User: The target is a putative Xre family DNA-binding protein from Actinomycetes: MTAHVETADETTRSRLTYRAIAGYAEKIAERNGVVAENGHVDVRALLQQLGGEIQIDNGQESLTIRDVHDFTVHIPRHTSKLRDRFTIAHELGHYFLHFRAPDDRRRGPVIKRANRTGSNVAETQANVFASNLLMPAEQFRAAFEDADGDMREVAKIFEVSVPAAKVRASYLGLLE

The starting design is a 64-residue minibinder: LEEIIKEKKEVLKGLRAIALEKLEEAAKEGNIEYMRKILAGYKEDVESFEEAYLEMLEEEIRKQ

Folding the sequences together gives this model.
Amino acid sequence: MTAHVETADETTRSRLTYRAIAGYAEKIAERNGVVAENGHVDVRALLQQLGGEIQIDNGQESLTIRDVHDFTVHIPRHTSKLRDRFTIAHELGHYFLHFRAPDDRRRGPVIKRANRTGSNVAETQANVFASNLLMPAEQFRAAFEDADGDMREVAKIFEVSVPAAKVRASYLGLLE
Amino acid sequence: LEEIIKEKKEVLKGLRAIALEKLEEAAKEGNIEYMRKILAGYKEDVESFEEAYLEMLEEEIRKQ
Repeated sequence: MTAHVETADETTRSRLTYRAIAGYAEKIAERNGVVAENGHVDVRALLQQLGGEIQIDNGQESLTIRDVHDFTVHIPRHTSKLRDRFTIAHELGHYFLHFRAPDDRRRGPVIKRANRTGSNVAETQANVFASNLLMPAEQFRAAFEDADGDMREVAKIFEVSVPAAKVRASYLGLLE
Repeated sequence: LEEIIKEKKEVLKGLRAIALEKLEEAAKEGNIEYMRKILAGYKEDVESFEEAYLEMLEEEIRKQ
């Protein structure tokens, strides 16, 4: 049996609050032993431990789920390492929030990216998941303080883009 | 505070209901290996949510 996570509109979104999504993402990383002392998360190791695999192909970013521990993250050709890292975290957000999390709706296998205009709650949820997975709050605050607010240094520690690190810092109330 | 407790109750109830439904279907098919996968996934999800909600509750209690 093959299942695909459809990321399009409110019918696929999780009912979890953003706060719960954030905590869930951090605990998943911690429980799988992929968080370094400085907070860097080995997302490829996490993916492999969960039974996932990566396939580089000509399609757009997507997720194919065959079973709870058997899934594939599809990455387009010619993307950067930072982009791929975020894509993996983002698709894990769909896997956990829109497949594993409690939702009694059942769906057949579907891969598509529908309607990218207008805010997509499911995509926002996956981004919140990814941000919290890649940049755990406690270690991020410590890194921010140790770097005296130098976002380039913080971004290097978590292996994310400077804009992503800035969004995270703002979300955590570390910027004025 | 009450909102976090309520959310936790709903999430855990949902996880349990889904796991039981999947276990019933797998048992009808005699698919023991799939039942093991369902139980493993259920345990993983419960433990992750329990720890997340515990931390949220502790944070809110400290604000009191």

Where do they meet?

Reply: Every complex here is modelled, and every outcome is a prediction rather than a measurement. The binder's helix 2 lies along the target's A20, G23 and Y24, with acidic side chains reaching target R19, K27, R31 and R100. Helix 1 meets target loops around T17 and P102. Each design is compared with the reference, the best one so far.

User: What does G41->A do?

Reply: It scores above the start and becomes the reference. Glycine, in helix 2, hydrogen-bonds through its backbone to target R100, whereas alanine rests against target V68. The methyl group probably fills a small hydrophobic space, and alanine also favors a helix.

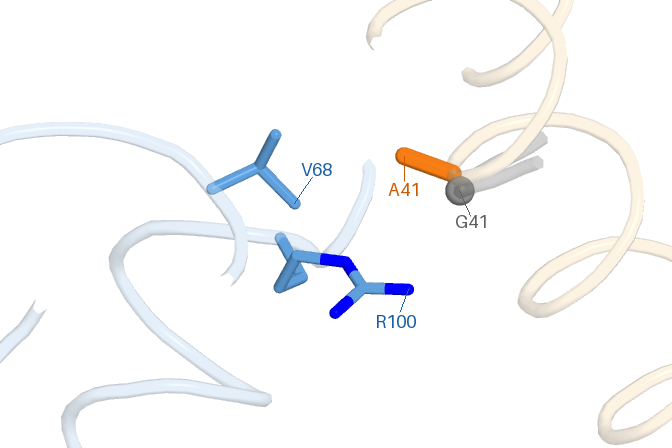
G41->A beside target V68 and R100, with the old side chain gray, the new one orange and target residues blue. In every panel, a dashed line is a polar contact in that particular model; the discussion ignores those that don't recur across predictions.

User: And A52->V, further along that helix?

Reply: This scores above the reference and is carried forward. Alanine touches target G23, while valine reaches Y24 too. Glycine leaves room on the target helix that a slightly larger nonpolar group may fill better, though binder E47 and E55 lose some packing.

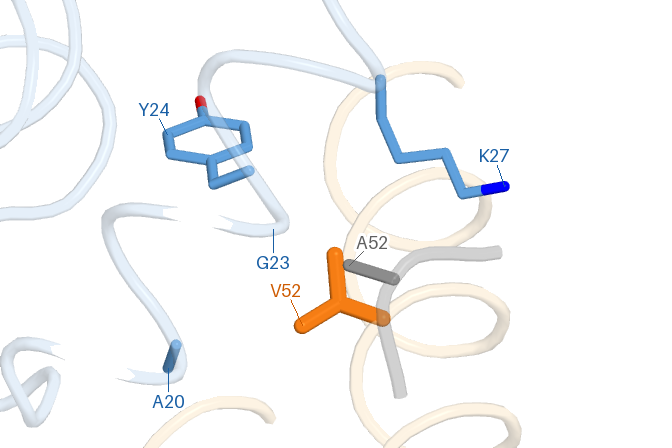
A52->V with target A20, G23, Y24 and K27.

User: How does G14->N fare in helix 1?

Reply: It scores about level, so G14 stays. Glycine only grazes target D104, and asparagine hydrogen-bonds to the backbone of target P102. The salt bridge from binder E10 to target R15 disappears, and the exchange brings no clear benefit.

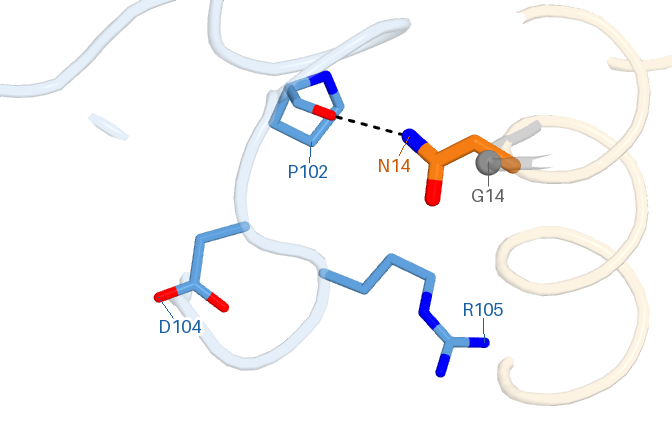
G14->N near target P102, D104 and R105.

User: What about I4->W?

Reply: The design falls far below the reference. Isoleucine, early in helix 1, just brushes target R19, while tryptophan lies against it. Binder K22 and Y53 also gain contacts, so the contacts do not explain the drop.

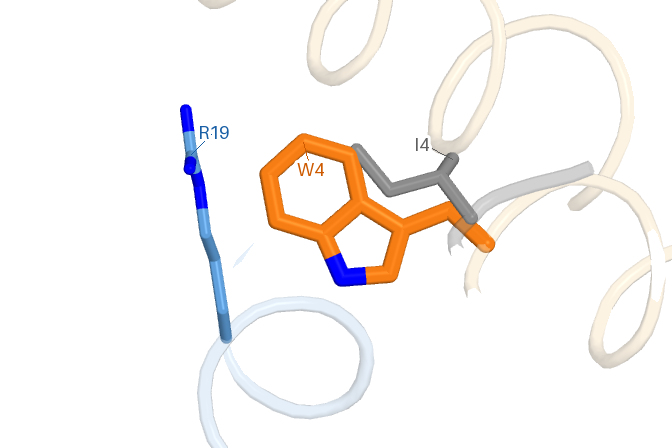
I4->W beside target R19.

User: Does R62->K change anything?

Reply: It scores about the same, and the reference stands. Neither side chain keeps a lasting contact with the target from this end of helix 2, and the positive charge is preserved.

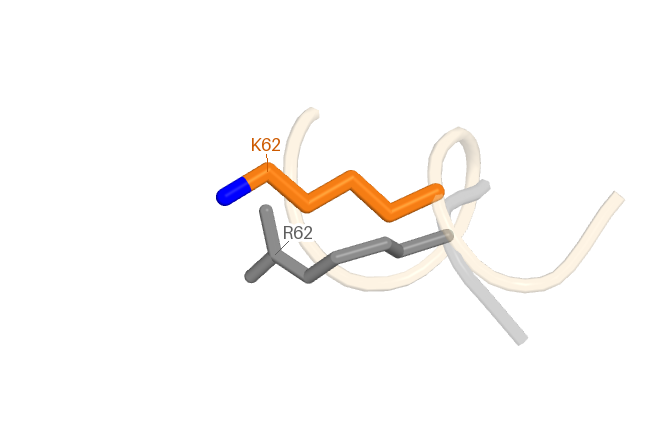
R62->K, with no target residue close enough to show.

User: What happens with V52->Y?

Reply: That scores far below the reference. Valine fits against target G23 and Y24, but with tyrosine the binder cannot be placed reliably. Taken with the alanine result, this suggests a space that welcomes a small branched group but cannot hold an aromatic ring.

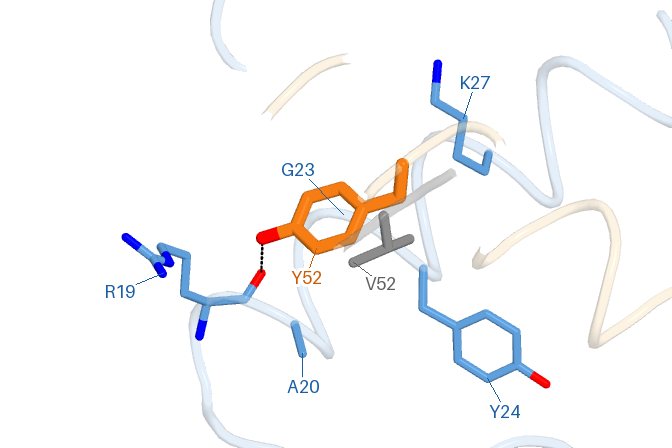
V52->Y with target R19, A20, G23, Y24 and K27.

User: And E10->A?

Reply: The result is essentially a tie, and E10 is kept. This helix 1 glutamate forms a salt bridge with target R15, which alanine hardly reaches. The pair seems to contribute little, as is common when water competes for the charges.

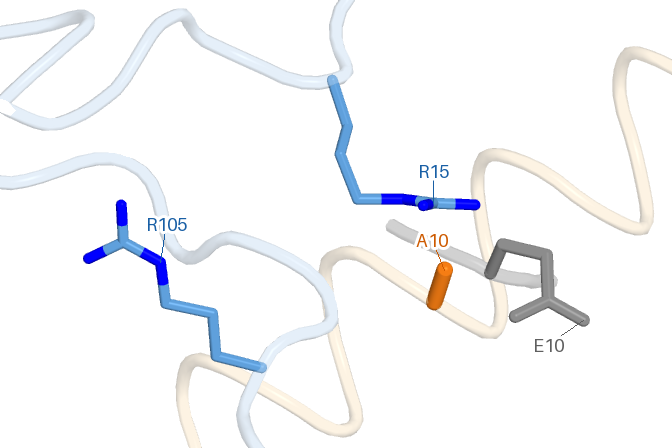
E10->A near target R15 and R105.

User: Where does A41->Q land?

Reply: Far below the reference. Glutamine keeps alanine's contact with target V68 and adds R100, but binder Y34 leaves target D67 and binder E10 loses its salt bridge. A long polar side chain may crowd a spot where the proteins sit close.

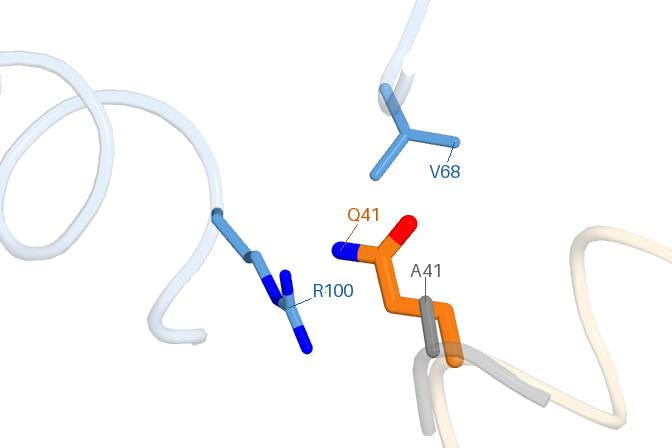
A41->Q beside target V68 and R100.

User: What does S48->I give?

Reply: A design that scores above the reference and replaces it. Serine, midway along helix 2, touches target Y24 and hydrogen-bonds to R31. Isoleucine gives up that bond and nestles against target Y24, K27 and R31. Lysine and arginine have long hydrocarbon stems, so together with the tyrosine ring they plausibly offer a hydrophobic patch.

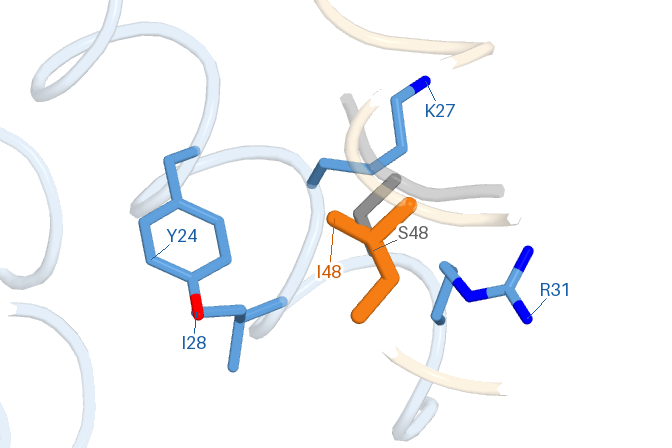
S48->I among target Y24, K27, I28 and R31.

User: How about A41->L?

Reply: It scores below the reference, so alanine stays. Leucine extends the contact from target V68 to H69, while binder E44 loses its hydrogen bond to H69. Since both leucine and glutamine trail alanine, size looks like the shared problem.

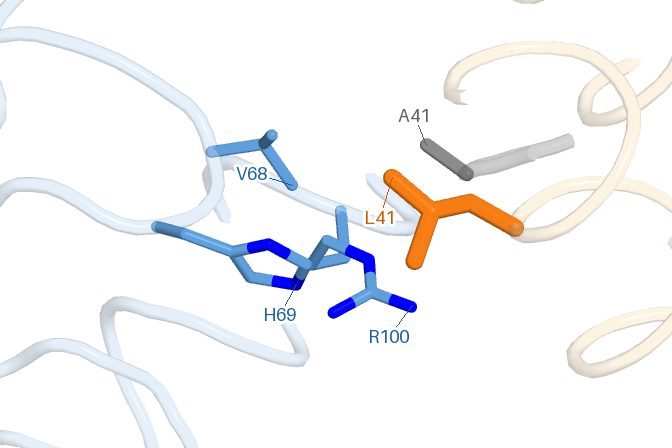
A41->L with target V68, H69 and R100.

User: What is the effect of E44->Q?

Reply: The design scores below the reference. Glutamate, in helix 2, forms a salt bridge with target R100 and a hydrogen bond with H69; glutamine only hydrogen-bonds to R100. The side chains are similar in shape, which points to the lost charge, although contacts also shift elsewhere.

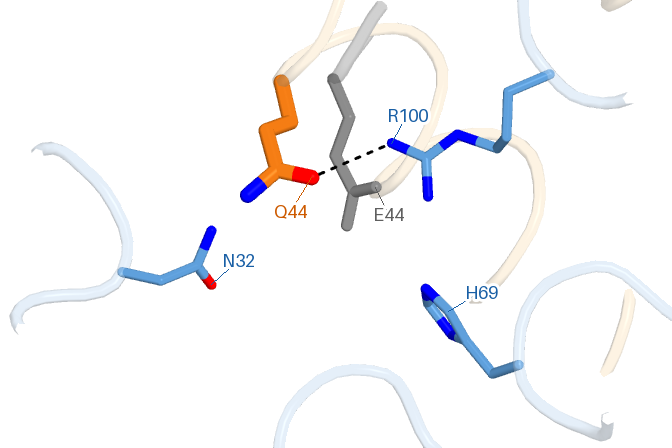
E44->Q near target N32, H69 and R100.

User: And F49->D?

Reply: It comes in far below the reference. Phenylalanine reaches from helix 2 to target L16, Y24 and A101, while the aspartate design has no dependable modelled arrangement. The likely cause is putting a short, charged group into a largely nonpolar site.

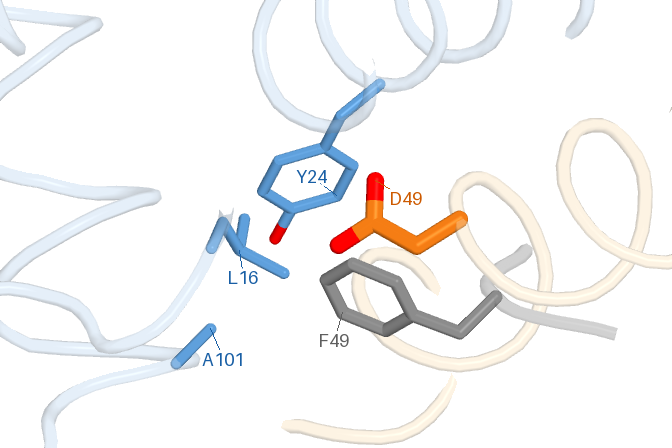
F49->D laid onto the earlier design's pose, with target L16, Y24 and A101.

User: How does I18->N compare?

Reply: It scores roughly even, and I18 remains. Isoleucine, in helix 1, lies against target P102, D104 and R107. Asparagine keeps P102 and hydrogen-bonds to the backbone of target R100. With other contacts both gained and lost, this loop appears to accept either chemistry.

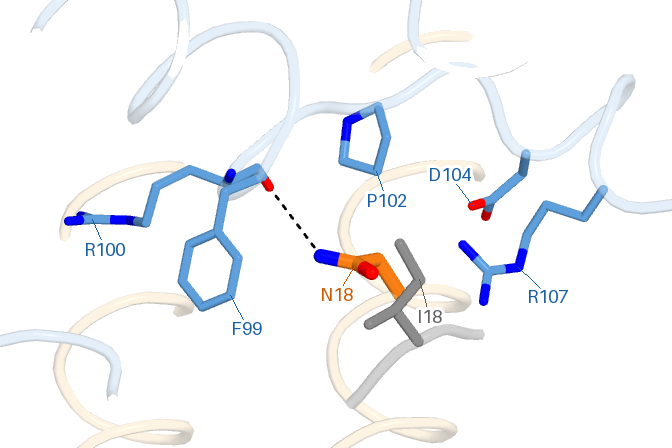
I18->N with target F99, R100, P102, D104 and R107.

User: What about D45->R?

Reply: This one scores far below the reference. Aspartate, in helix 2, pairs with target R100, whereas arginine brings a positive charge close to it. Arginine does find the R100 backbone and a salt bridge with target D104, but the binder shifts, and its E21, A41 and E44 lose contacts. Charge repulsion is a reasonable explanation.

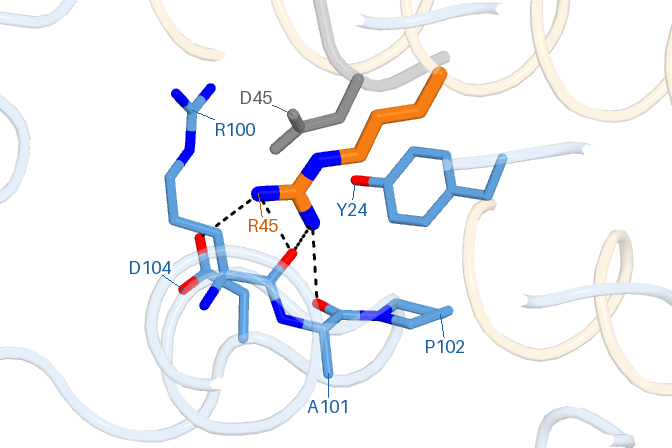
D45->R among target Y24, R100, A101, P102 and D104.

User: What comes of Y53->I?

Reply: It drops far below the reference. Tyrosine spans the gap from helix 2 to target A20, while isoleucine makes no consistent contact. Binder F49 also loses target Y24 and A101, so the tyrosine may help seat that neighboring ring.

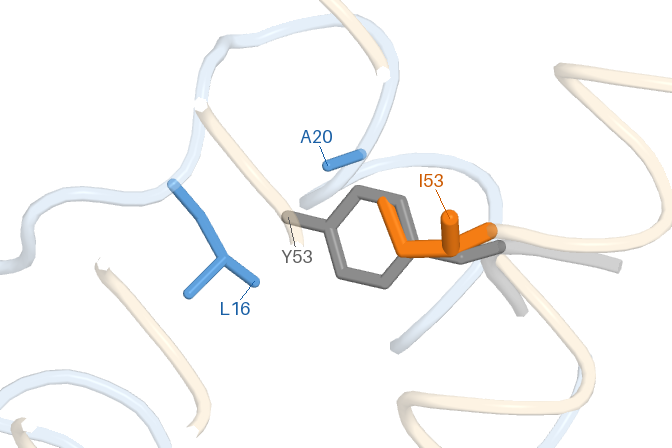
Y53->I beside target L16 and A20.

User: And K37->N?

Reply: It scores above the reference and takes its place. This helix 2 lysine pairs with target D67 in the starting design, but has no stable contact in the design being edited. Asparagine hydrogen-bonds to D67 and sits against both it and target V68, so a short polar group seems to fit better. Binder L15, K22 and Y34 gain contacts while E7, E44 and E51 lose some, so the effect may not be purely local.

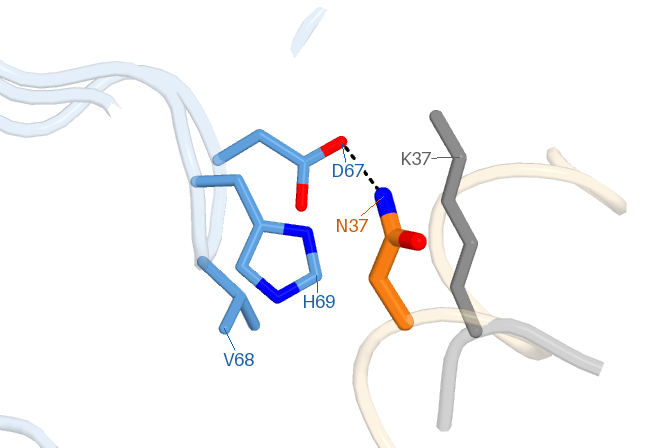
K37->N with target D67, V68 and H69.

User: What does G14->N do on this reference?

Reply: Again it scores about level and is not kept. Where glycine skims target D104, asparagine presses against it and hydrogen-bonds to the backbone at target P102 and D104. Binder E21 loses its salt bridge to target R107. Added hydrogen bonds may gain little when they merely replace bonds to water.

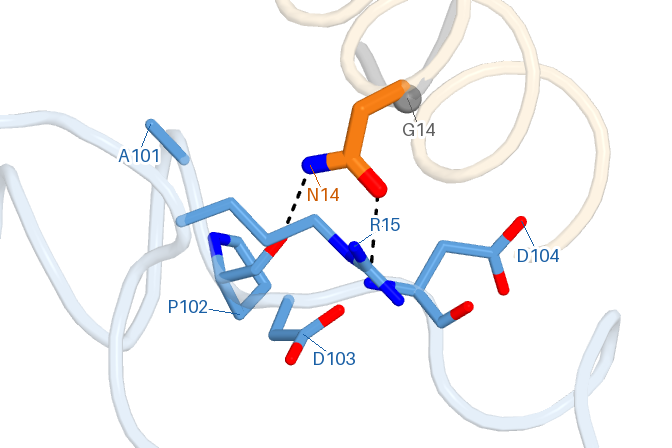
G14->N near target R15, A101, P102, D103 and D104.

User: Which design is best overall?

Reply: The one carrying K37->N + G41->A + S48->I + A52->V. It scores far above the start, and its interface is predicted with confidence.

Its sequence is: LEEIIKEKKEVLKGLRAIALEKLEEAAKEGNIEYMRNILAAYKEDVEIFEEVYLEMLEEEIRKQ

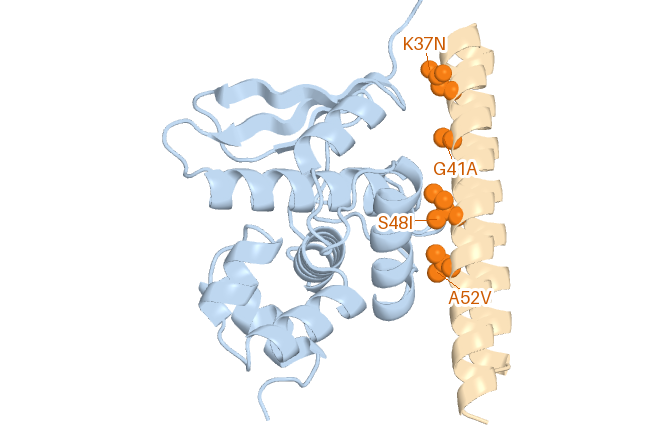
The whole final complex, with the target pale blue, the binder pale orange and side chains that differ from the start as orange spheres.

User: What does this target want from a binder?

Reply: The predictions favor a closely fitted nonpolar face on helix 2: alanine at 41 against target V68, isoleucine at 48 against target Y24, K27 and R31, and valine at 52 over target G23. They also favor keeping the binder's aromatic F49 and Y53. Beside that face, they prefer acidic residues at 44 and 45 for target R100, and a short polar asparagine at 37 for target D67. Other binder glutamates pair with target R19, K27 and R31, though no edit tests them.

Binder positions 10, 14, 18 and 62 tolerate the substitutions tried without clear gain. For predicted binding, the things to avoid are bulky side chains at 41 or 52, tryptophan at 4, trading the rings at 49 and 53 for aspartate and isoleucine respectively, and removing or reversing the negative charge facing target R100.